# Antibody loops against a PEP-utilizing enzyme: mutation by mutation

The target is a PEP-utilizing enzyme from the Terrabacteria group; the chain shown may be one domain of it.

Target sequence: VATSVSCGIYEGYARVILNPTDDNLKKGEILVTKFTDPGWTPLFINAKGLILEVGGLLTHGAIVAREYGIPALVGLENATTLIKTGDYIRINADKGYVEIL

Starting design, an antibody Fv whose heavy and light chains are marked H: and L:, each numbered sequentially: VH: QVQLVQSGAEVKKPGSSVKVSCKASGGSFSNMSAGWVRQAPGQGLEWVGSVDAGNDETNYARKFQGRVTITADKSSNIAYMELTSLRFEDTAVYYCARNIERIFQGSQYLRGGPVYVWGQGTTVTVSS VL: QSALTQPPSASGSPGQSVTISCTGTYNDTDDDDLVSWYQQHAGKVPKLMIFEGQPYLSGVPDRFSGSKSGNTASLTVSGLQAEDEADYYCSSYNPTTGDSVFGGGTKLTVL

A model of the two together, with the target as the first chain:
Amino acid sequence: VATSVSCGIYEGYARVILNPTDDNLKKGEILVTKFTDPGWTPLFINAKGLILEVGGLLTHGAIVAREYGIPALVGLENATTLIKTGDYIRINADKGYVEIL
Amino acid sequence: QVQLVQSGAEVKKPGSSVKVSCKASGGSFSNMSAGWVRQAPGQGLEWVGSVDAGNDETNYARKFQGRVTITADKSSNIAYMELTSLRFEDTAVYYCARNIERIFQGSQYLRGGPVYVWGQGTTVTVSS
Amino acid sequence: QSALTQPPSASGSPGQSVTISCTGTYNDTDDDDLVSWYQQHAGKVPKLMIFEGQPYLSGVPDRFSGSKSGNTASLTVSGLQAEDEADYYCSSYNPTTGDSVFGGGTKLTVL
């Protein structure tokens, strides 16, 4: 089990965002997207969790999640289609899964 | 939070059928299992079956196969359980249930975890 | 698939601990994987208390815990209180078949 800054457990409402200029997170939401780059930085202010389809410990999203100290999962294939905006979910970054509650 | 509200009590004769509905609010059945559990008077909980609303796959307990049909209507957010050829022993409270689903790395997926949310129950009485 | 075996009753005095067994779980491993426990007060709907050995929902007291040894799971209720008097059901989910099975239930009496 990894004990990085991406670890942790959090439950909250998911928001699936595919284009960072078209939408924004409400405070306390979990961002669900395919990948992120520096253009997504304003969205992280409200995020309490991060779920990405694209994997890797050195991705922009993984690095930002560690910096902000929020639970994050990367490499979750099909996350943006399996999870819908408004779903109440629990990230368990300690064990590496998401629960749709 | 998700809430499940079921249709009202039914009194049925042996040999007939019953269809119980379950409407979800504060969430949906869109990508989730809709399950059914019954409890006969003075008895324990008994799993009836489930439907995966994402792909319409069903899983029925062996004792109900051939008599039960479980469906979910994503557009209305309503799940249904229909039980045919009713017998006296089918008298029970029927609960709809929403299971926890778990998504893992690498596309592993659990669609039948514990029942997280229960409906209020629908009493079905089979009598002549 | 076989029904899970639970004792039909259990009892304890306020402040004591009670353990309820559940035999016949899907696998024989010692982890609590895919085992759940439900509490049902008379006339009420069941409530999920424990999944995989831990209180799952907010509002479930930490005095409820689960464990598993081989194909036997156990629910332990410590510091018994009057409100713990209820029926308790275990459940095991088989991820290979998609089937669930419940135990027969245990009536817990607080003396």

Every structure and every verdict on binding here is computed, and no experiment stands behind any of them.

## H:I100F

Could you say whether, after H:I100F, the binder is predicted to attach to the target better than before? The parent here is the starting design. Its H:I100 sits in CDR-H3 and packs on the target's E99.

No, it is predicted to attach less well, by a plain margin, so the parent stays as it is. The model does not settle on a position for H:F100, so no new contacts can be read. A likely reason is size: the aromatic ring is bulkier than isoleucine and may be hard to fit here.

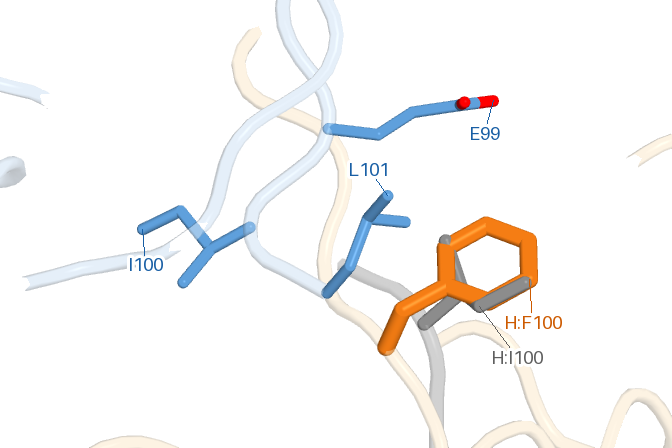
H:I100F with the target's E99, I100 and L101; the old side chain is gray, the new one orange and the target's residues blue. Throughout, dashed lines are the polar contacts of just the one model drawn; the discussion ignores those that don't recur across predictions.

## H:R102P

H:R102P is planned next. What happens to predicted binding? H:R102, also in CDR-H3, forms a salt bridge with the target's E99, hydrogen-bonds to Y97 and packs on both.

Predicted binding decreases, and by a large margin; the parent is kept. The placement of H:P102 is too uncertain to list contacts. Proline has no charge to offer E99, so the loss of the salt bridge probably accounts for much of the drop.

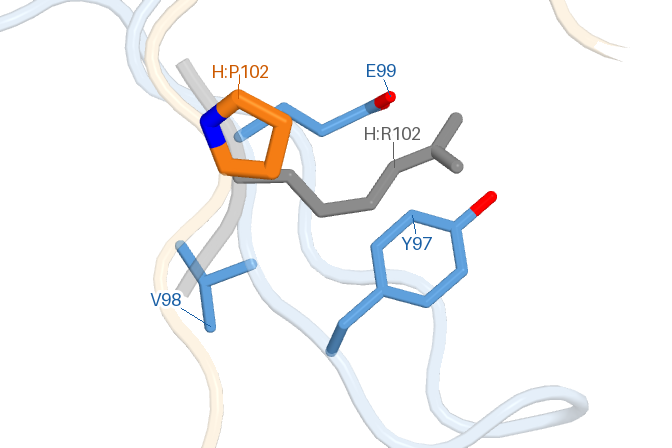
H:R102P with the target's Y97, V98 and E99.

## H:I100Y

Does H:I100Y strengthen the predicted binding of the binder to the target? In the parent, H:I100 packs on the target's E99. Tyrosine brings an aromatic ring and a hydroxyl group to that spot.

No, predicted binding gets plainly weaker, and the mutation is dropped. The model gives no reliable position for H:Y100. As with phenylalanine, the likely problem is a side chain larger than the site readily takes.

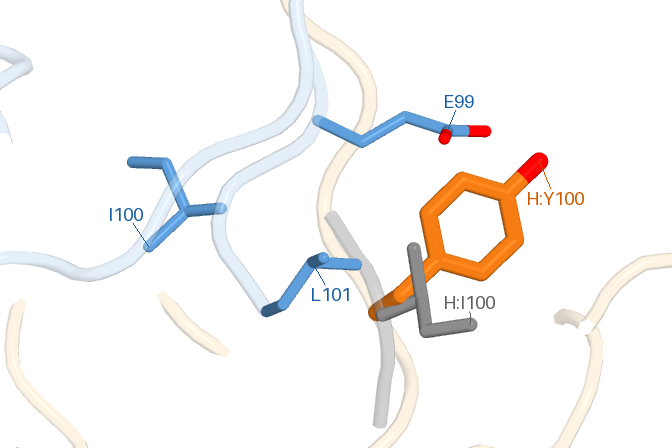
H:I100Y with the target's E99, I100 and L101.

## H:E101L

If the binder carried H:E101L, would its predicted binding to the target get stronger? H:E101 is in CDR-H3, where its backbone hydrogen-bonds with the backbone of the target's I100. Its charged side chain makes no listed contact.

Yes, it is predicted to get much stronger, and this design becomes the new parent. H:L101 keeps the backbone pairing and adds packing on the target's I100, while H:I103 now also packs on V98. The likely reason is that an uncharged, nonpolar side chain suits nonpolar I100 better than a negative one.

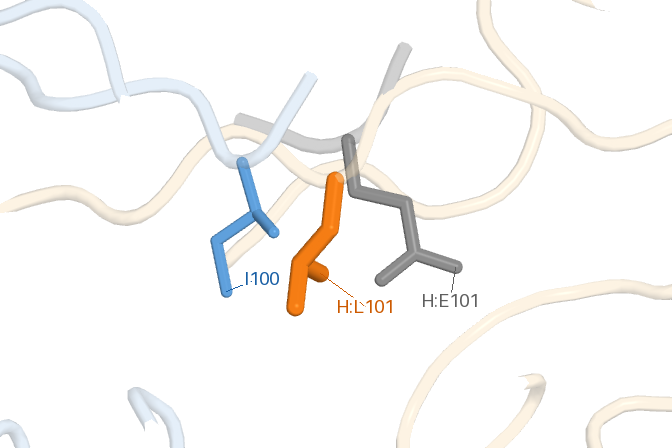
H:E101L with the target's I100.

## H:I103F/Q105M

Could you say whether H:I103F/Q105M makes the binder attach better than the parent, as the model sees it? Both residues are in CDR-H3. H:I103 packs on the target's L76, L82, I83, V98 and I100, and pairs backbone to backbone with V98. H:Q105 packs on V1 and A2.

No, it is predicted to attach far less well, and the parent stays. H:F103 keeps every contact listed for isoleucine. H:M105 gives up V1 and A2 for slight touches on V74, G75 and L76. That lost packing may contribute, but the contacts don't explain so large a fall, and the two mutations can't be separated.

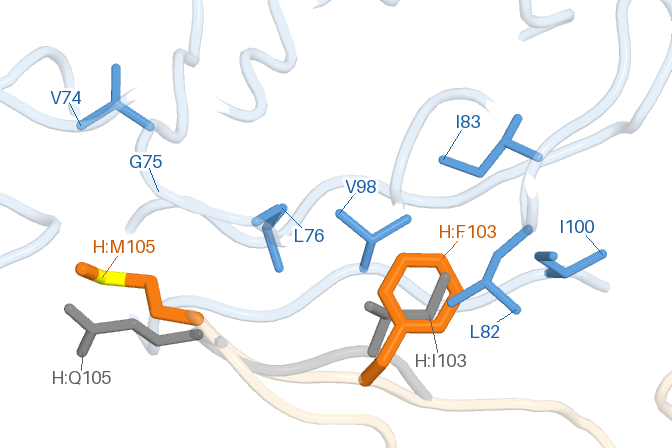
H:I103F/Q105M with the target's V74, G75, L76, L82, I83, V98 and I100.

## H:R98V/R102V/Q105L

Now take H:R98V/R102V/Q105L, three CDR-H3 mutations at once. What happens to predicted binding? H:R98 hydrogen-bonds to the backbone of the target's L101. H:R102 holds its salt bridge with E99 and its contacts with Y97, and H:Q105 packs on V1 and A2.

Predicted binding decreases sharply, so none of the three is carried forward. None of the new side chains has a position the model is sure of. Two positive charges are gone, and losing the one that faces E99 is a likely cause, though the design can't show how much each mutation costs.

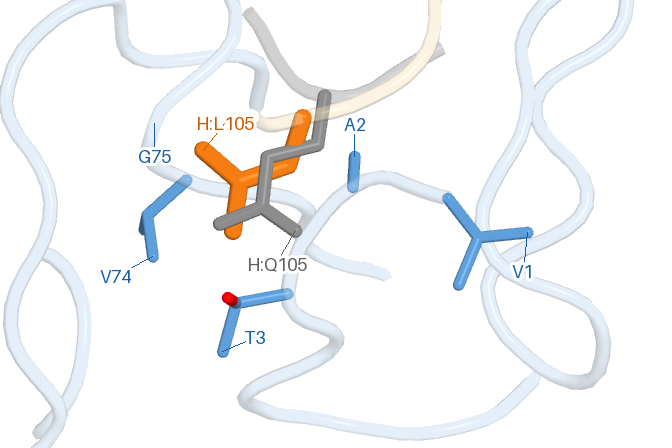
H:Q105L with the target's V1, A2, T3, V74 and G75.

## H:L101A/G106D

Does H:L101A/G106D strengthen the predicted binding? In the parent, H:L101 pairs with the backbone of the target's I100 and packs on that residue. H:G106, further along CDR-H3, only grazes G75 and E77.

No, predicted binding stays about the same, and the parent is kept. H:A101 retains the backbone pairing but loses the packing on I100, and H:D106 has no lasting contact. Perhaps the leucine's packing adds little beyond what a small, uncharged residue gives, although an effect of H:G106D could be masking a change.

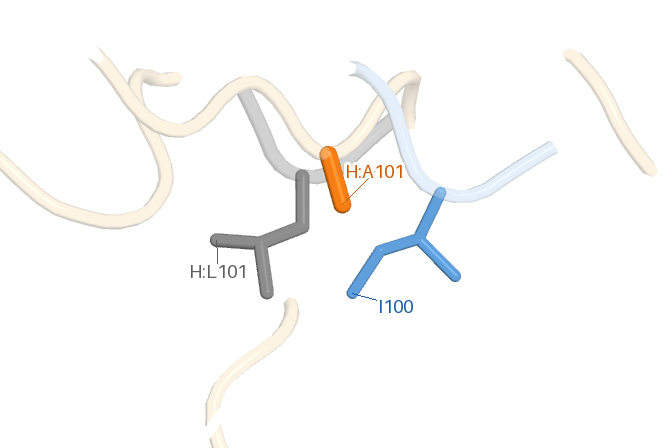
H:L101A with the target's I100.

## H:L101Y/F104L

If the binder carried H:L101Y/F104L, would its predicted binding get stronger? H:L101 packs on the target's I100 and pairs with its backbone. H:F104, also in CDR-H3, packs on V1 and Y97.

No, it is predicted to stay about where it was, and the parent is unchanged. H:Y101 keeps only the backbone pairing, H:L104 packs on Y97 but no longer on V1, and H:I103 loses its packing on V98. Those losses would suggest a weaker design, so the contacts don't explain the level result.

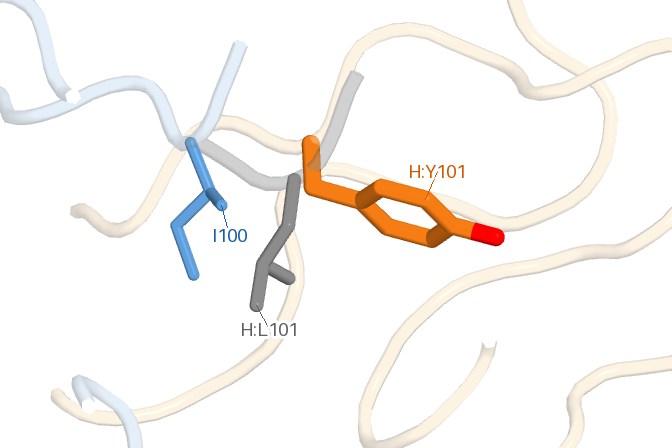
H:L101Y with the target's I100.

## H:I103K/F104Y

After H:I103K/F104Y, is the binder predicted to attach better than before? H:I103 packs on the target's L76, L82, I83, V98 and I100 and shares a backbone pairing with V98. H:F104 packs on V1 and Y97.

No, it is predicted to attach far less well, and the parent stays. Neither new side chain settles into a trustworthy position. Lysine puts a positive charge where the isoleucine met a wholly nonpolar group of residues, which is the likelier cause, though H:F104Y is not tested apart from it.

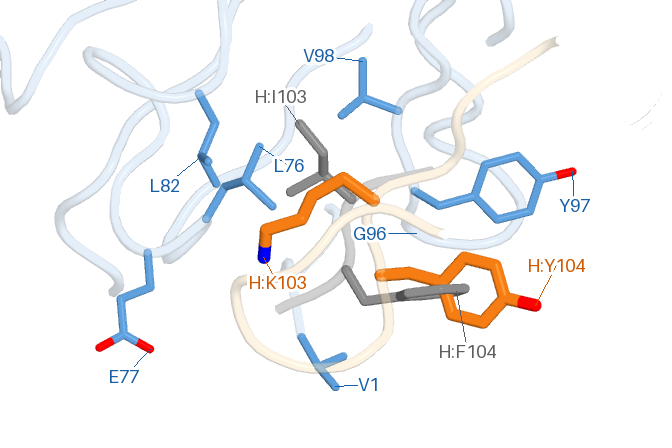
H:I103K/F104Y with the target's V1, L76, E77, L82, G96, Y97 and V98.

## H:F104S/L:Y56F

Suppose H:F104S/L:Y56F is introduced, one mutation in each chain. What happens to predicted binding? H:F104 packs on the target's V1 and Y97. L:Y56, in CDR-L2, hydrogen-bonds to E99.

Predicted binding increases by a plain margin, and both mutations enter the new parent. H:S104 makes only slight contact with L76, G96 and Y97. L:F56 packs on L101, and its backbone hydrogen-bonds to R90; H:I100 also gains packing on L101. The added nonpolar contact around L101 may be what helps, but the pair arrives together and neither mutation can take the credit.

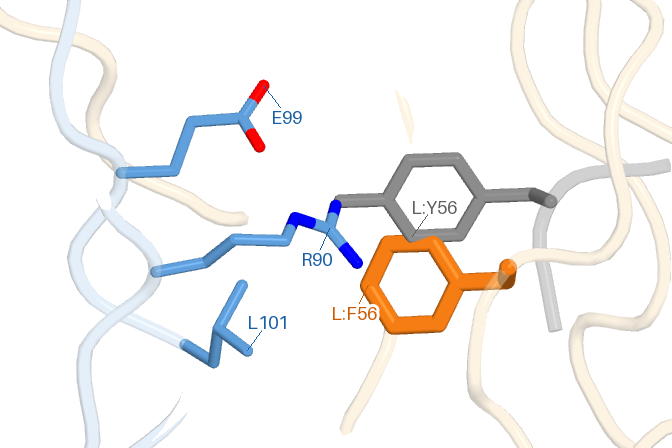
L:Y56F with the target's R90, E99 and L101.

## H:S28N/I100Y/R102L

Does H:S28N/I100Y/R102L strengthen the predicted binding? H:S28, in CDR-H1, lightly touches the target's K84. H:I100 packs on E99 and L101, and H:R102 has its salt bridge with E99 plus its contacts with Y97.

No, predicted binding gets much weaker, and the parent is kept. H:Y100 does well on paper, packing on E99 and L101 and hydrogen-bonding to E99. H:L102, however, keeps only packing on Y97, and H:N28 holds no lasting contact. H:I103 also loses V98, and L:F56 loses its backbone bond to R90. The missing positive charge opposite E99 is a likely cause, though three mutations are mixed here.

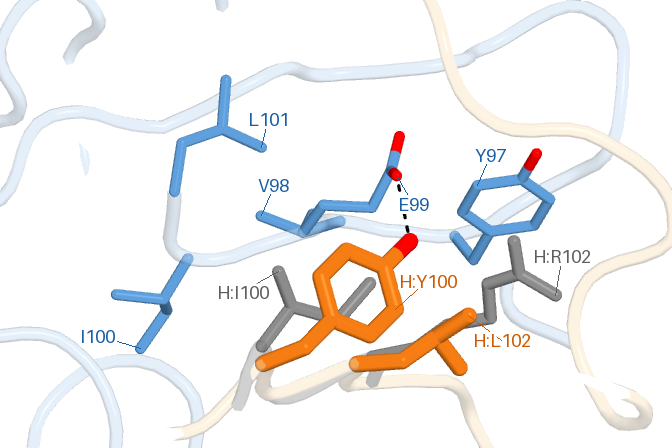
H:I100Y/R102L with the target's Y97, V98, E99, I100 and L101.

## H:S30D/R102E/Q105T

If the binder carried H:S30D/R102E/Q105T, would its predicted binding get stronger? H:S30, in CDR-H1, brushes against the target's K84. H:R102 bridges to E99 and contacts Y97. H:Q105 lightly touches V1, A2, T3, G75, L76 and G96.

No, it is predicted to weaken greatly instead, and nothing is carried forward. There are gains: H:D30 forms a salt bridge with K84, H:T105 packs on V1, and L:E52 hydrogen-bonds to Y97. Against them, H:E102 sets a negative charge near the negative E99, and H:I103 loses V98. Repulsion at E99 probably outweighs the gains, but the design doesn't isolate it.

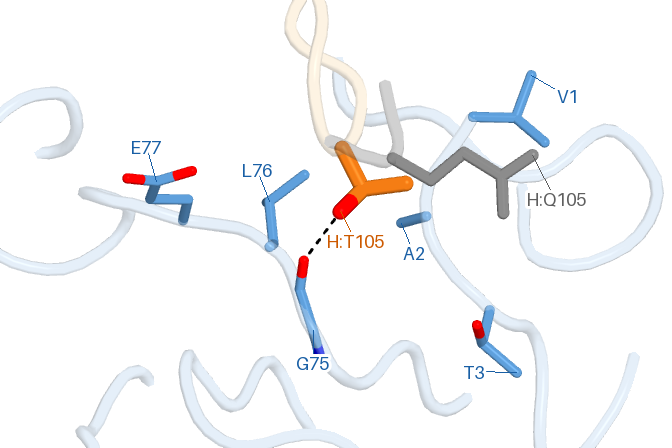
H:Q105T with the target's V1, A2, T3, G75, L76 and E77.

## H:S28V

Could you say whether H:S28V alone is predicted to make the binder attach better than the parent? H:S28 lies in CDR-H1 and makes only slight contact with the target's K84.

No, it is predicted to attach plainly less well, so the serine stays. H:V28 has no lasting contact with the target. Trading a polar side chain for a nonpolar one near a charged lysine may be unfavorable, but the original contact is so slight that it hardly explains the result.

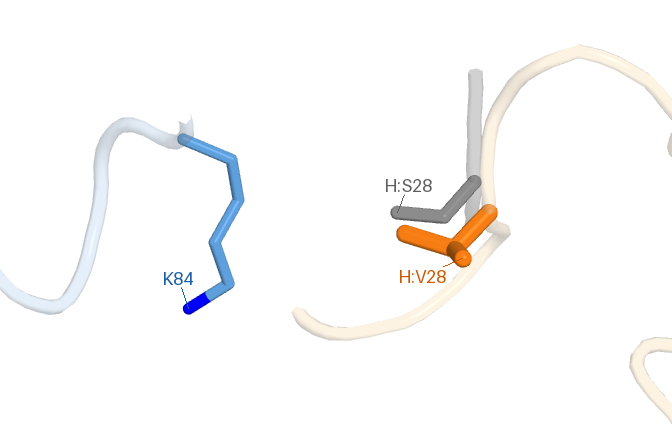
H:S28V with the target's K84.

## H:Q108N/Y116H/L:Q54E

Next comes H:Q108N/Y116H/L:Q54E. What happens to predicted binding? H:Y116, late in CDR-H3, packs on the target's L101. H:Q108, in the same loop, and L:Q54, in CDR-L2, make no lasting contact.

Predicted binding increases plainly, and all three mutations join the new parent. H:H116 still packs on L101, while H:N108 and L:E54 still touch nothing consistently. Elsewhere, H:Y109 loses its packing on L82, and L:E52 now lies near E99, which has the same charge. Neither change looks helpful, so the contacts don't explain the gain, and it belongs to the group as a whole.

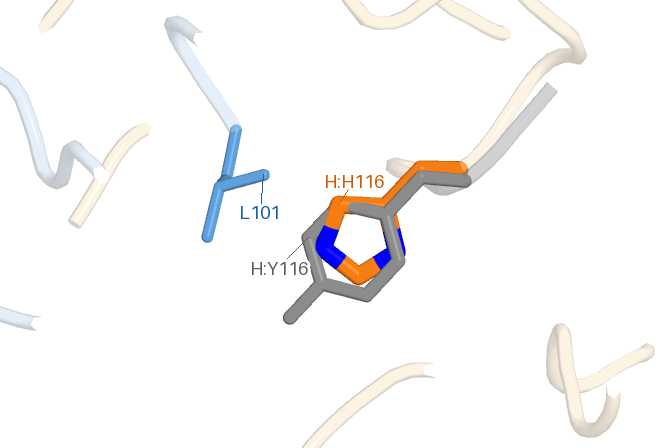
H:Y116H with the target's L101.

## H:I103L/Q105L/L:L57N

Does H:I103L/Q105L/L:L57N strengthen the predicted binding? H:I103 packs on the target's L76, L82, I83, V98 and I100 and pairs with the backbone of V98. H:Q105 packs on V1 and hydrogen-bonds to the backbone of G75. L:L57, in CDR-L2, lightly touches E11, R90 and L101.

No, predicted binding gets plainly weaker, and the parent stands. H:L103 keeps the backbone pairing but loses L76 and I100. H:L105 still packs on V1 but, being nonpolar, can't replace the bond to G75. L:N57 no longer reaches L101. These losses fit the drop, with no way to divide it among the three.

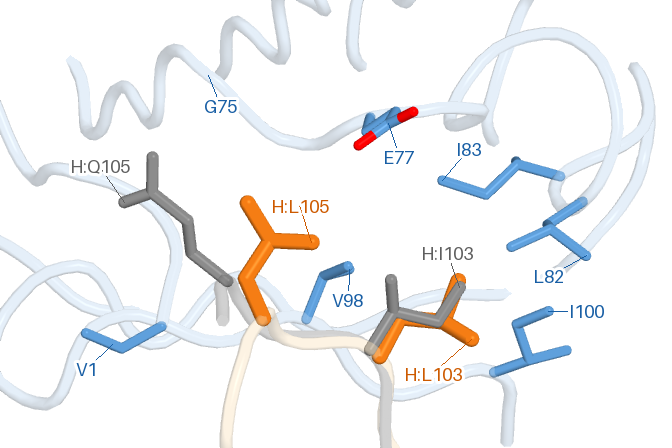
H:I103L/Q105L with the target's V1, G75, E77, L82, I83, V98 and I100.

## The best design

The best design overall carries H:E101L/F104S/Q108N/Y116H and L:Q54E/Y56F, and is predicted to bind far better than the starting design.

Final design: VH: QVQLVQSGAEVKKPGSSVKVSCKASGGSFSNMSAGWVRQAPGQGLEWVGSVDAGNDETNYARKFQGRVTITADKSSNIAYMELTSLRFEDTAVYYCARNILRISQGSNYLRGGPVHVWGQGTTVTVSS VL: QSALTQPPSASGSPGQSVTISCTGTYNDTDDDDLVSWYQQHAGKVPKLMIFEGEPFLSGVPDRFSGSKSGNTASLTVSGLQAEDEADYYCSSYNPTTGDSVFGGGTKLTVL

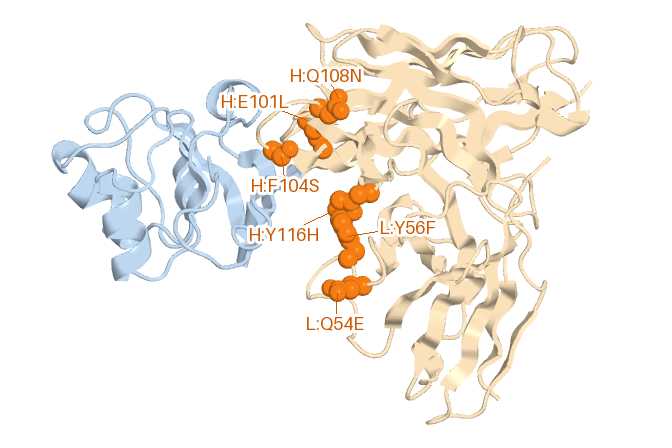
The whole final complex, with the target pale blue, the binder pale orange and the side chains that differ from the start as orange spheres.

## What this target wants from a binder

The predictions favor a CDR-H3 that runs along the target's 97–101 stretch, pairing with the backbones of V98 and I100.

At H:102 they favor a positive charge facing E99. Proline alone costs a great deal, and every design with valine, leucine or glutamate there also falls far, though always alongside other mutations. A negative charge at this position looks especially unwise.

At H:103 they favor isoleucine, set among L76, L82, I83, V98 and I100. Phenylalanine, lysine and leucine all appear in weaker designs, never alone. At H:100, isoleucine is again preferred: phenylalanine and tyrosine each lose as single mutations.

At H:101 the lesson is mainly to avoid glutamate. Leucine is much better, while alanine and tyrosine, each with a partner mutation, come out about level with it.

Other positions call for more caution. H:Q105 is best left alone, since methionine, leucine and threonine occur only in losing groups. H:R98, which bonds to the backbone of L101, is likewise replaced only within a losing group. H:S28 is worth keeping, although its contacts don't show why. Serine at H:104 with phenylalanine at L:56 is favored as a pair, and the changes at H:108, H:116 and L:54 as a trio, with no single mutation proven responsible.